The target is a polymerase nucleotidyl transferase domain-containing protein from Bacteria candidate phyla.

Target sequence: MVRNCTEDREMDNTKNIDKSVLAKAKKYRKLLEENGVKISAFYLFGSQAQGTAKPGSDIDIGVVSSDFTKDRITEAVKLDLLGDKIDSAIEPHPFSPEEFKDKYYLLAQEVSKTGIKV

Starting minibinder sequence: SLPLGAPLTPAELAALLREFGAEMARLVREFRARIARDPRRRPAGERIAEEVQRRFITLAPRLKRLARAGELTYGDFLREAARLKRDFLRAARQ

Predicted complex (target, then binder):
């Protein structure tokens, strides 16, 4: 097998990720867990994940949690409050596990297909 | 006390969304308690509750982007909040 020609360079995609943004996403995940959010999947997506971010771009975060099955408004507000403690550009997008698997939910499909697991 | 035409800062919007979210969460909880006692209304009622929650979750990030761009006034927030609440209360009355 020709290593140089066929080896996928997943690192090239991650080279477009601002290290500061990735660090903030990791800190945000930790903060959510410390505050009782049951995270089953956590993604950086959107322009930051695609390497097309400009100054002022959002830090789009997909958060998959069973907490988004009943009292979703209260949990969404909690995500926003905690995100603001780290960076006001953090834009959480909550999903229940069921929604995240729904093939007709276009945002969930975008996040699962193009997001970077954090 | 905020002027209706004044642009909202992101911090001001965050506070308003927290207060509006708490109100809407309470209204949804109260509605669910009412429909729990009526099995005939429960399936349609749960769809109503799910829809308003999805609308709130979709609205909040859109308003935050507008506020960061300096394009969201207090009046804009009040109109969006009032529309969401009114639509829910109207549906919940059915």

Every structure and binding outcome here is a computer prediction, not a measurement.

What's the likely effect of p.Pro61Arg? The binder's Pro61, in its second helix, rests against the target's Glu91.

Result: Likely no real change, so the starting design stays. Arg61 forms a salt bridge with Glu91 and leans on the target's His93, but these contacts bring no clear benefit.

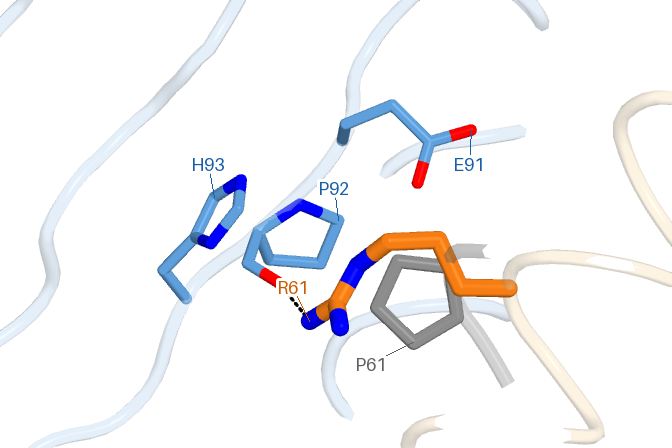
p.Pro61Arg beside target Glu91, Pro92 and His93, with the old side chain gray, the new one orange and target residues blue. In every panel, a dashed line is a polar contact in that particular model; the text counts only contacts that most of the models share.

Assume p.Ala60Lys is introduced one position earlier, where the binder's alanine makes no lasting contact with the target. Is binding predicted to drop?

Result: No, it's predicted to rise sharply, and this becomes the best design so far. Lys60 lies along the target's Asp80 and forms salt bridges with it and Glu91. A long, positive side chain probably suits this spot because it reaches acids that alanine cannot. Further along the helix, the binder's Lys64 and Arg68 gain hydrogen bonds to the target's backbone and Arg65 pairs with target Asp58, although Ile57 loses touch with target Pro94.

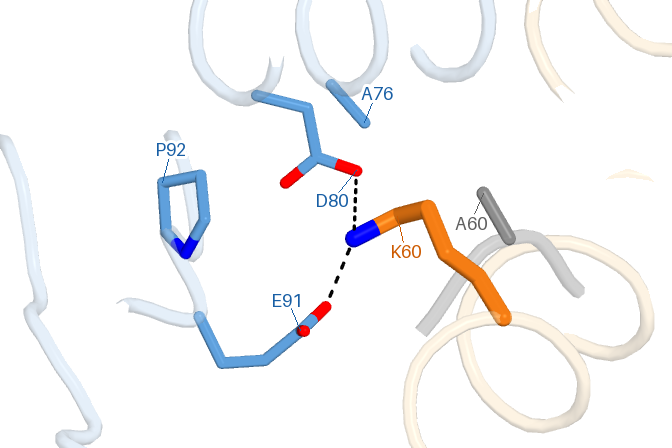
p.Ala60Lys with target Ala76, Asp80, Glu91 and Pro92.

What does p.Leu17Arg do to affinity? Leu17, in the binder's first helix, only grazes the target's Val77.

Result: It reduces the predicted affinity, and Leu17 stays. Arg17 does form a salt bridge with the target's Asp80, but the binder's Lys64 loses its own bridge to that residue, and Arg65 lets go of target Asp58. The newcomer may be competing for an acid that is already well served.

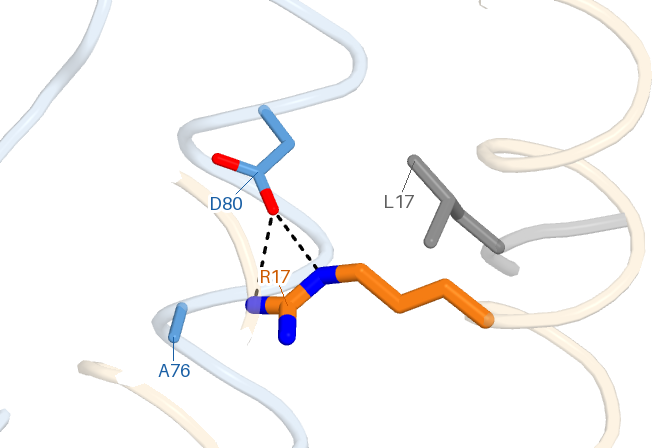
p.Leu17Arg with target Ala76 and Asp80.

Does p.Arg68Glu raise binding? The binder's Arg68 pairs with the target's Asp58, touches Ala89 and hydrogen-bonds to the backbone of Gly56 and Ser88.

Result: It doesn't; predicted binding falls steeply, with no reliable bound arrangement. Glutamate cannot donate those hydrogen bonds and would put a negative charge near Asp58, which probably explains the loss.

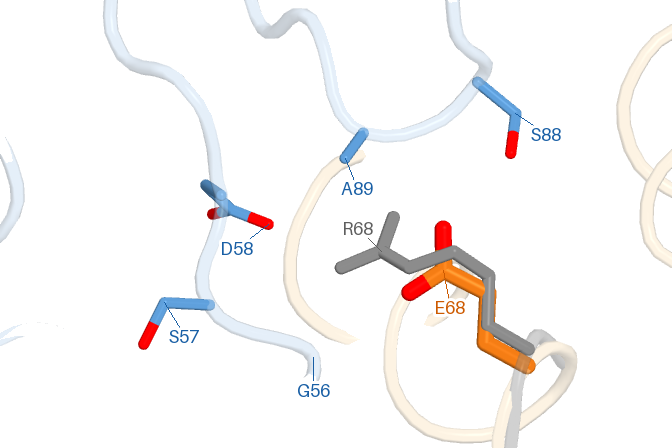
p.Arg68Glu, overlaid on the earlier design's pose, with target Gly56, Ser57, Asp58, Ser88 and Ala89.

Can the p.Ala14Lys + p.Gly21Asn + p.Ala25Arg variant out-bind the best design so far? In the binder's first helix, Ala14 brushes the target's Asp84, Gly21 brushes Ile73 and Val77, and Ala25 sits against Ile73.

Result: No, it's predicted to fall far short, and its placement on the target is uncertain. Larger polar side chains may crowd the hydrophobic patch at Ile73 and Val77, but no single mutation can be blamed.

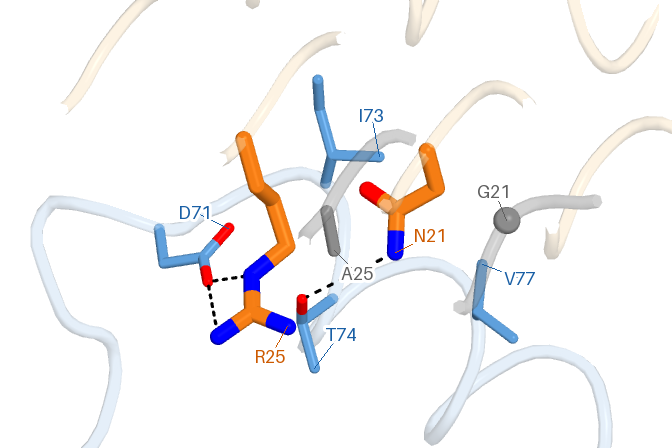
p.Gly21Asn and p.Ala25Arg with target Asp71, Ile73, Thr74 and Val77.

Is the p.Glu46Ser + p.Phe56Glu + p.Arg65His variant a weaker or stronger partner? In the binder's second helix, Glu46 has no regular partner on the target, Phe56 covers target Ile73 and Val77, and Arg65 forms a salt bridge with target Asp58.

Result: Much weaker, the prediction suggests, and no convincing complex emerges. Glu56 would put a charge against hydrophobic side chains, while the shorter, mostly neutral His65 is a poor partner for an acid. Either could matter, and this step cannot separate them from p.Glu46Ser.

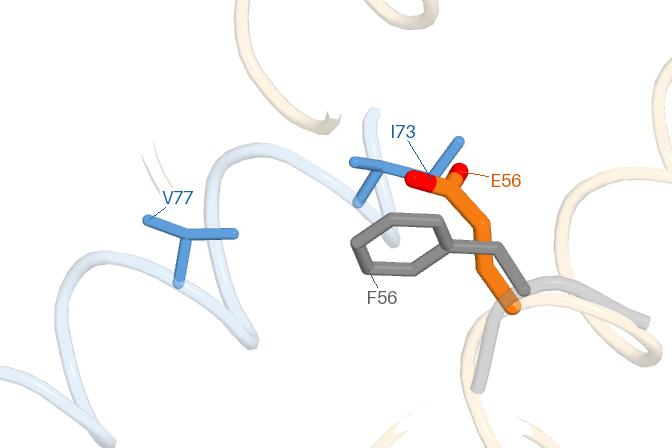
p.Phe56Glu, overlaid on the earlier design's pose, with target Ile73 and Val77.

What's the likely effect of p.Leu17Gln + p.Arg29Asn? Both lie in the binder's first helix, where Leu17 skims the target's Val77 and Arg29 makes a salt bridge with its Asp71.

Result: Likely a large loss in binding. Gln17 still skims Val77, but Asn29 no longer holds on to the target. The missing salt bridge is a plausible cause, though replacing the hydrophobic leucine may also cost something.

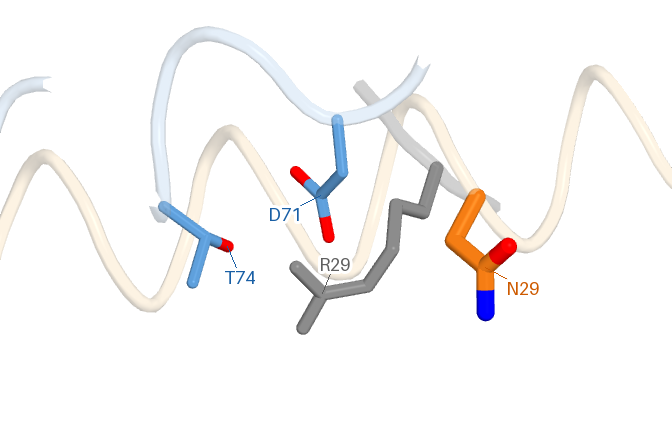
p.Arg29Asn with target Asp71 and Thr74.

Assume p.Arg29Gln is introduced alone, replacing the same partner of the target's Asp71. Is binding predicted to drop?

Result: Yes, it's predicted to drop. Like asparagine, the neutral Gln29 makes no steady contact with the target. With nothing else mutated, this supports the idea that arginine's reach and charge are useful here.

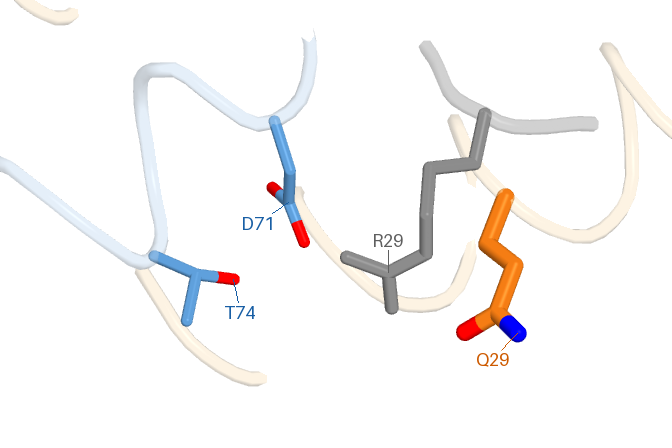
p.Arg29Gln with target Asp71 and Thr74.

What does p.Lys60Glu do to affinity? The binder's Lys60 currently bridges the target's Asp80 and Glu91.

Result: It greatly reduces the predicted affinity, leaving no trustworthy binding position. Glutamate would face acids that repel it. Together with the gain over alanine, this suggests that position 60 needs positive charge as well as length.

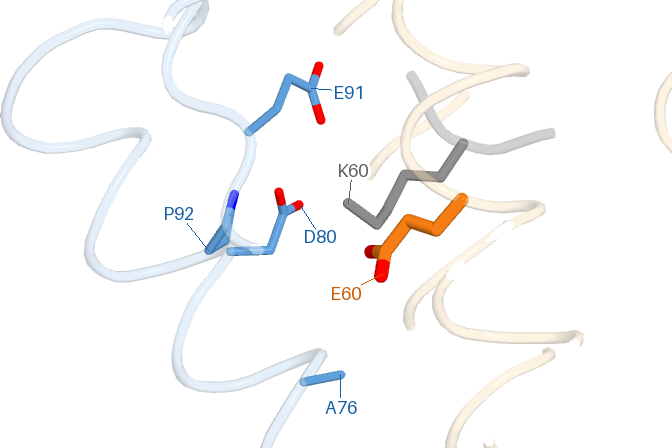
p.Lys60Glu with target Ala76, Asp80, Glu91 and Pro92.

Does p.Pro7Leu + p.Pro61Arg raise binding? Pro7 lies in a binder loop with no stable target contact, and Pro61 rests on the target's Glu91.

Result: It does, according to the prediction, and both mutations join Lys60 in the best design so far. Leu7 stays off the target, Arg61 lies against Glu91, and the binder's Ile57 now touches target Ala76. These contacts do little to explain the gain. Since p.Pro61Arg made no real difference in the starting design, the benefit could come from Leu7, from having Lys60 next door, or from the combination.

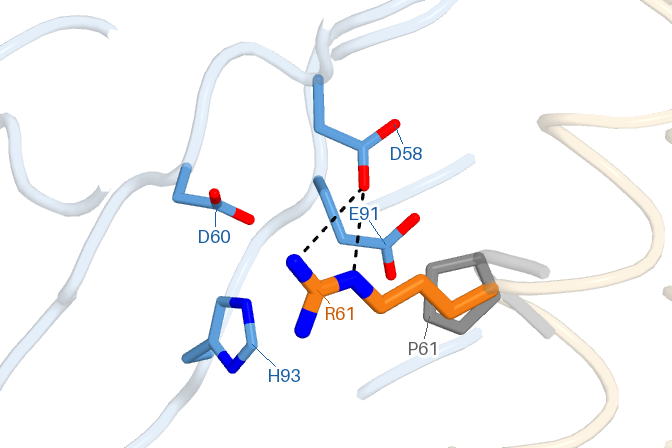
p.Pro61Arg with target Asp58, Asp60, Glu91 and His93.

Can the p.Pro10Leu variant out-bind the best design so far? Pro10, at the start of the binder's first helix, makes only glancing contact with the target's Ser88.

Result: No, it's predicted to fall short. Leu10 touches Ser88 just as lightly, so the contacts offer no explanation. Proline often suits the first turn of a helix, and it may be helping the binder hold its shape.

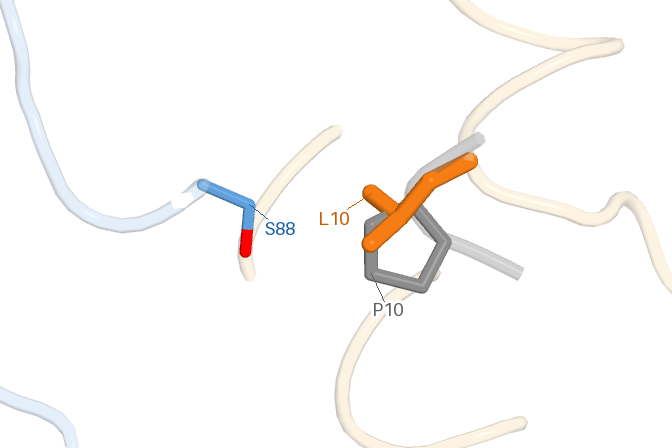
p.Pro10Leu with target Ser88.

Is the p.Arg61Thr variant a weaker or stronger partner? The binder's Arg61 lies against the target's Glu91.

Result: Weaker, as modelled. Thr61 keeps that contact and adds a hydrogen bond to Glu91, while the binder's Arg65 sits less snugly on target Asp58. The new bond apparently cannot make up for removing a positive charge from an acidic neighborhood.

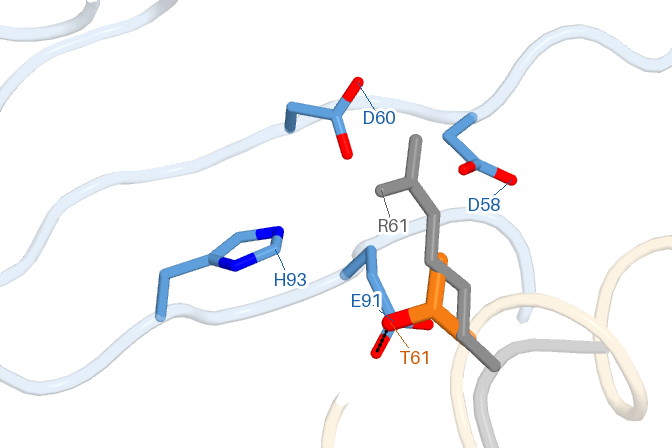
p.Arg61Thr with target Asp58, Asp60, Glu91 and His93.

What's the likely effect of p.Arg61His, which puts a ring in place of the same arginine beside the target's Glu91?

Result: Likely a loss in binding, so Arg61 stays. His61 hydrogen-bonds to Glu91 and touches both it and the target's His93. Elsewhere, the binder's Arg42 comes close to the similarly charged target Lys70. As with threonine, a largely neutral side chain seems to serve this design less well than arginine, despite its extra contacts.

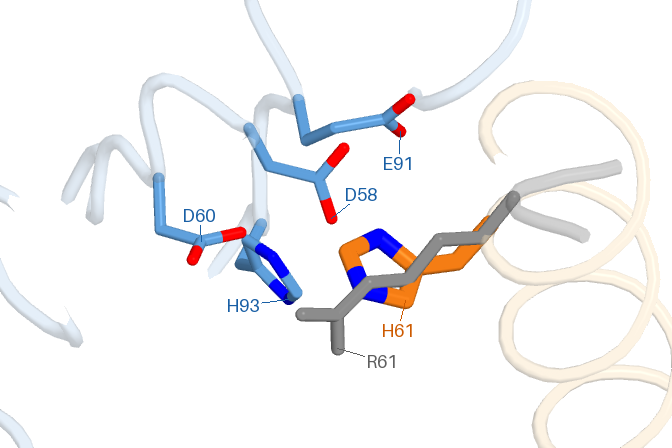
p.Arg61His with target Asp58, Asp60, Glu91 and His93.

Assume p.Ala6Arg + p.Gln53Glu + p.Leu78Arg is introduced. The binder's Ala6, in a loop, and Leu78, in the third helix, have no persistent target contacts. Its Gln53, in the second helix, lies against target Arg72 and Ile73 and hydrogen-bonds to the backbone of Lys70 and Arg72. Is binding predicted to drop?

Result: No, it's predicted to rise, and all three mutations are carried forward. Glu53 stays against Arg72 and Ile73 but gives up the backbone hydrogen bonds, and neither new arginine engages the target. A negative charge may suit the area near Lys70 and Arg72, although no salt bridge appears. The credit belongs to the set as a whole.

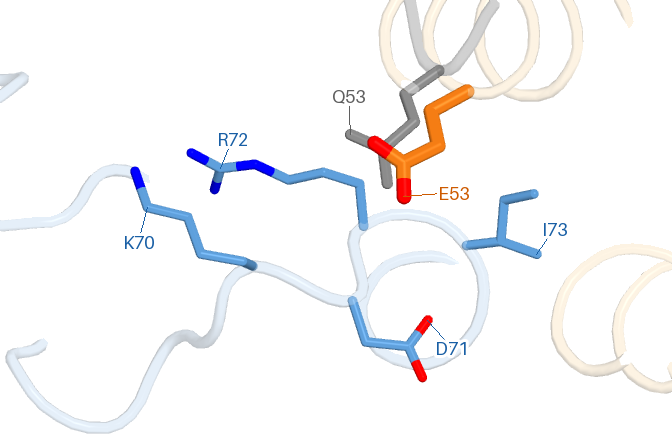
p.Gln53Glu with target Lys70, Asp71, Arg72 and Ile73.

What does p.Lys60Phe + p.Arg61Ala + p.Arg68Gly do to affinity? The binder's Lys60 bridges target Asp80 and Glu91. Its Arg61 now pairs with target Glu91 and hydrogen-bonds to His93 and the Pro92 backbone, while its Arg68 holds target Asp58 and the backbone of Gly56 and Ser88.

Result: It sharply reduces the predicted affinity, and the binder shifts on the target. Phe60 settles against Val77 and Asp80, Ala61 still touches Glu91, and Gly68 loses contact. The binder's Lys64 also loses its bonds to target Ile90 and Glu91. New contacts with target Arg72, Tyr105 and Leu107 do not compensate, probably because so much positive charge has left the acidic surface at once.

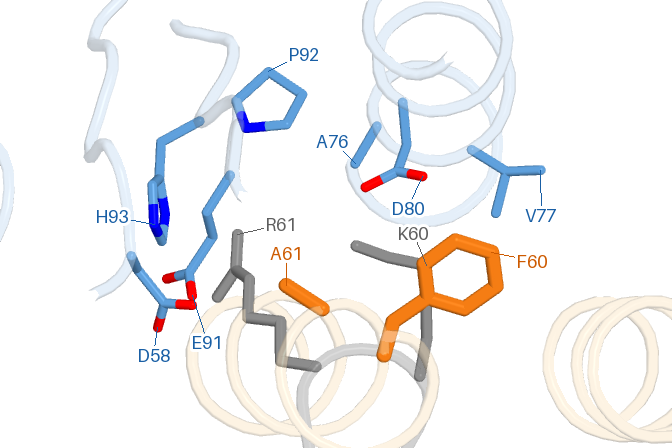
p.Lys60Phe and p.Arg61Ala with target Asp58, Ala76, Val77, Asp80, Glu91, Pro92 and His93.

Does p.Phe56Leu raise binding? It swaps one hydrophobic side chain for another where the binder's Phe56 covers the target's Ile73 and Val77.

Result: It doesn't; predicted binding drops heavily, and no dependable complex is found. Being hydrophobic is apparently not enough here. The broad phenylalanine ring probably fills the space against this patch in a way leucine cannot.

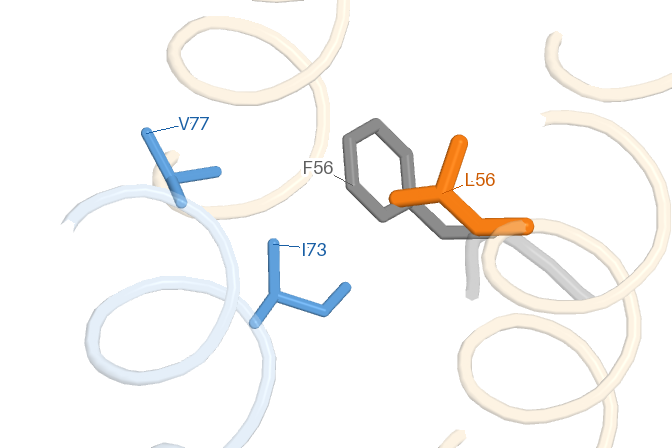
p.Phe56Leu with target Ile73 and Val77.

The best design overall carries p.Ala6Arg + p.Pro7Leu + p.Gln53Glu + p.Ala60Lys + p.Pro61Arg + p.Leu78Arg. It is predicted to bind far better than the starting design, with a confidently modelled interface.

Final sequence: SLPLGRLLTPAELAALLREFGAEMARLVREFRARIARDPRRRPAGERIAEEVERRFITLKRRLKRLARAGELTYGDFRREAARLKRDFLRAARQ

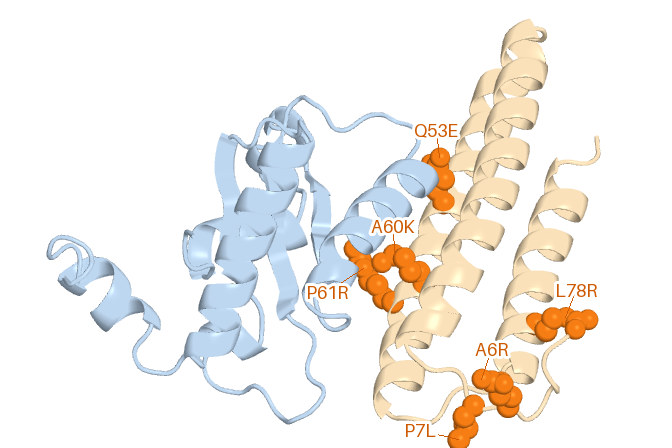
The final complex, with the target pale blue, the binder pale orange and side chains that differ from the start as orange spheres.

So what does this target want from a binder? The predictions favor a row of long, positive side chains along the second helix. The binder's Lys60 and Lys64 pair with target Asp80 and Glu91, its Arg61 engages target Glu91 and His93, and its Arg65 and Arg68 meet target Asp58, with Arg68 also bonding to nearby loop backbone. Of these, Lys60 has the clearest support from single mutations.

They also favor close cover for the target's hydrophobic Ile73 and Val77, supplied by the binder's aromatic Phe56 with Arg18, Ala25 and Glu53 around it. Binder Pro10 and Leu17 look worth keeping, as does Arg29, although its salt bridge to target Asp71 is not a steady feature of the final model.

The predictions argue against acids at binder positions 60 and 68, threonine or histidine in place of Arg61, a smaller side chain at 56 and an arginine at 17 competing for target Asp80. Enlarging positions 14, 21 and 25 together with polar residues also fares badly in the models.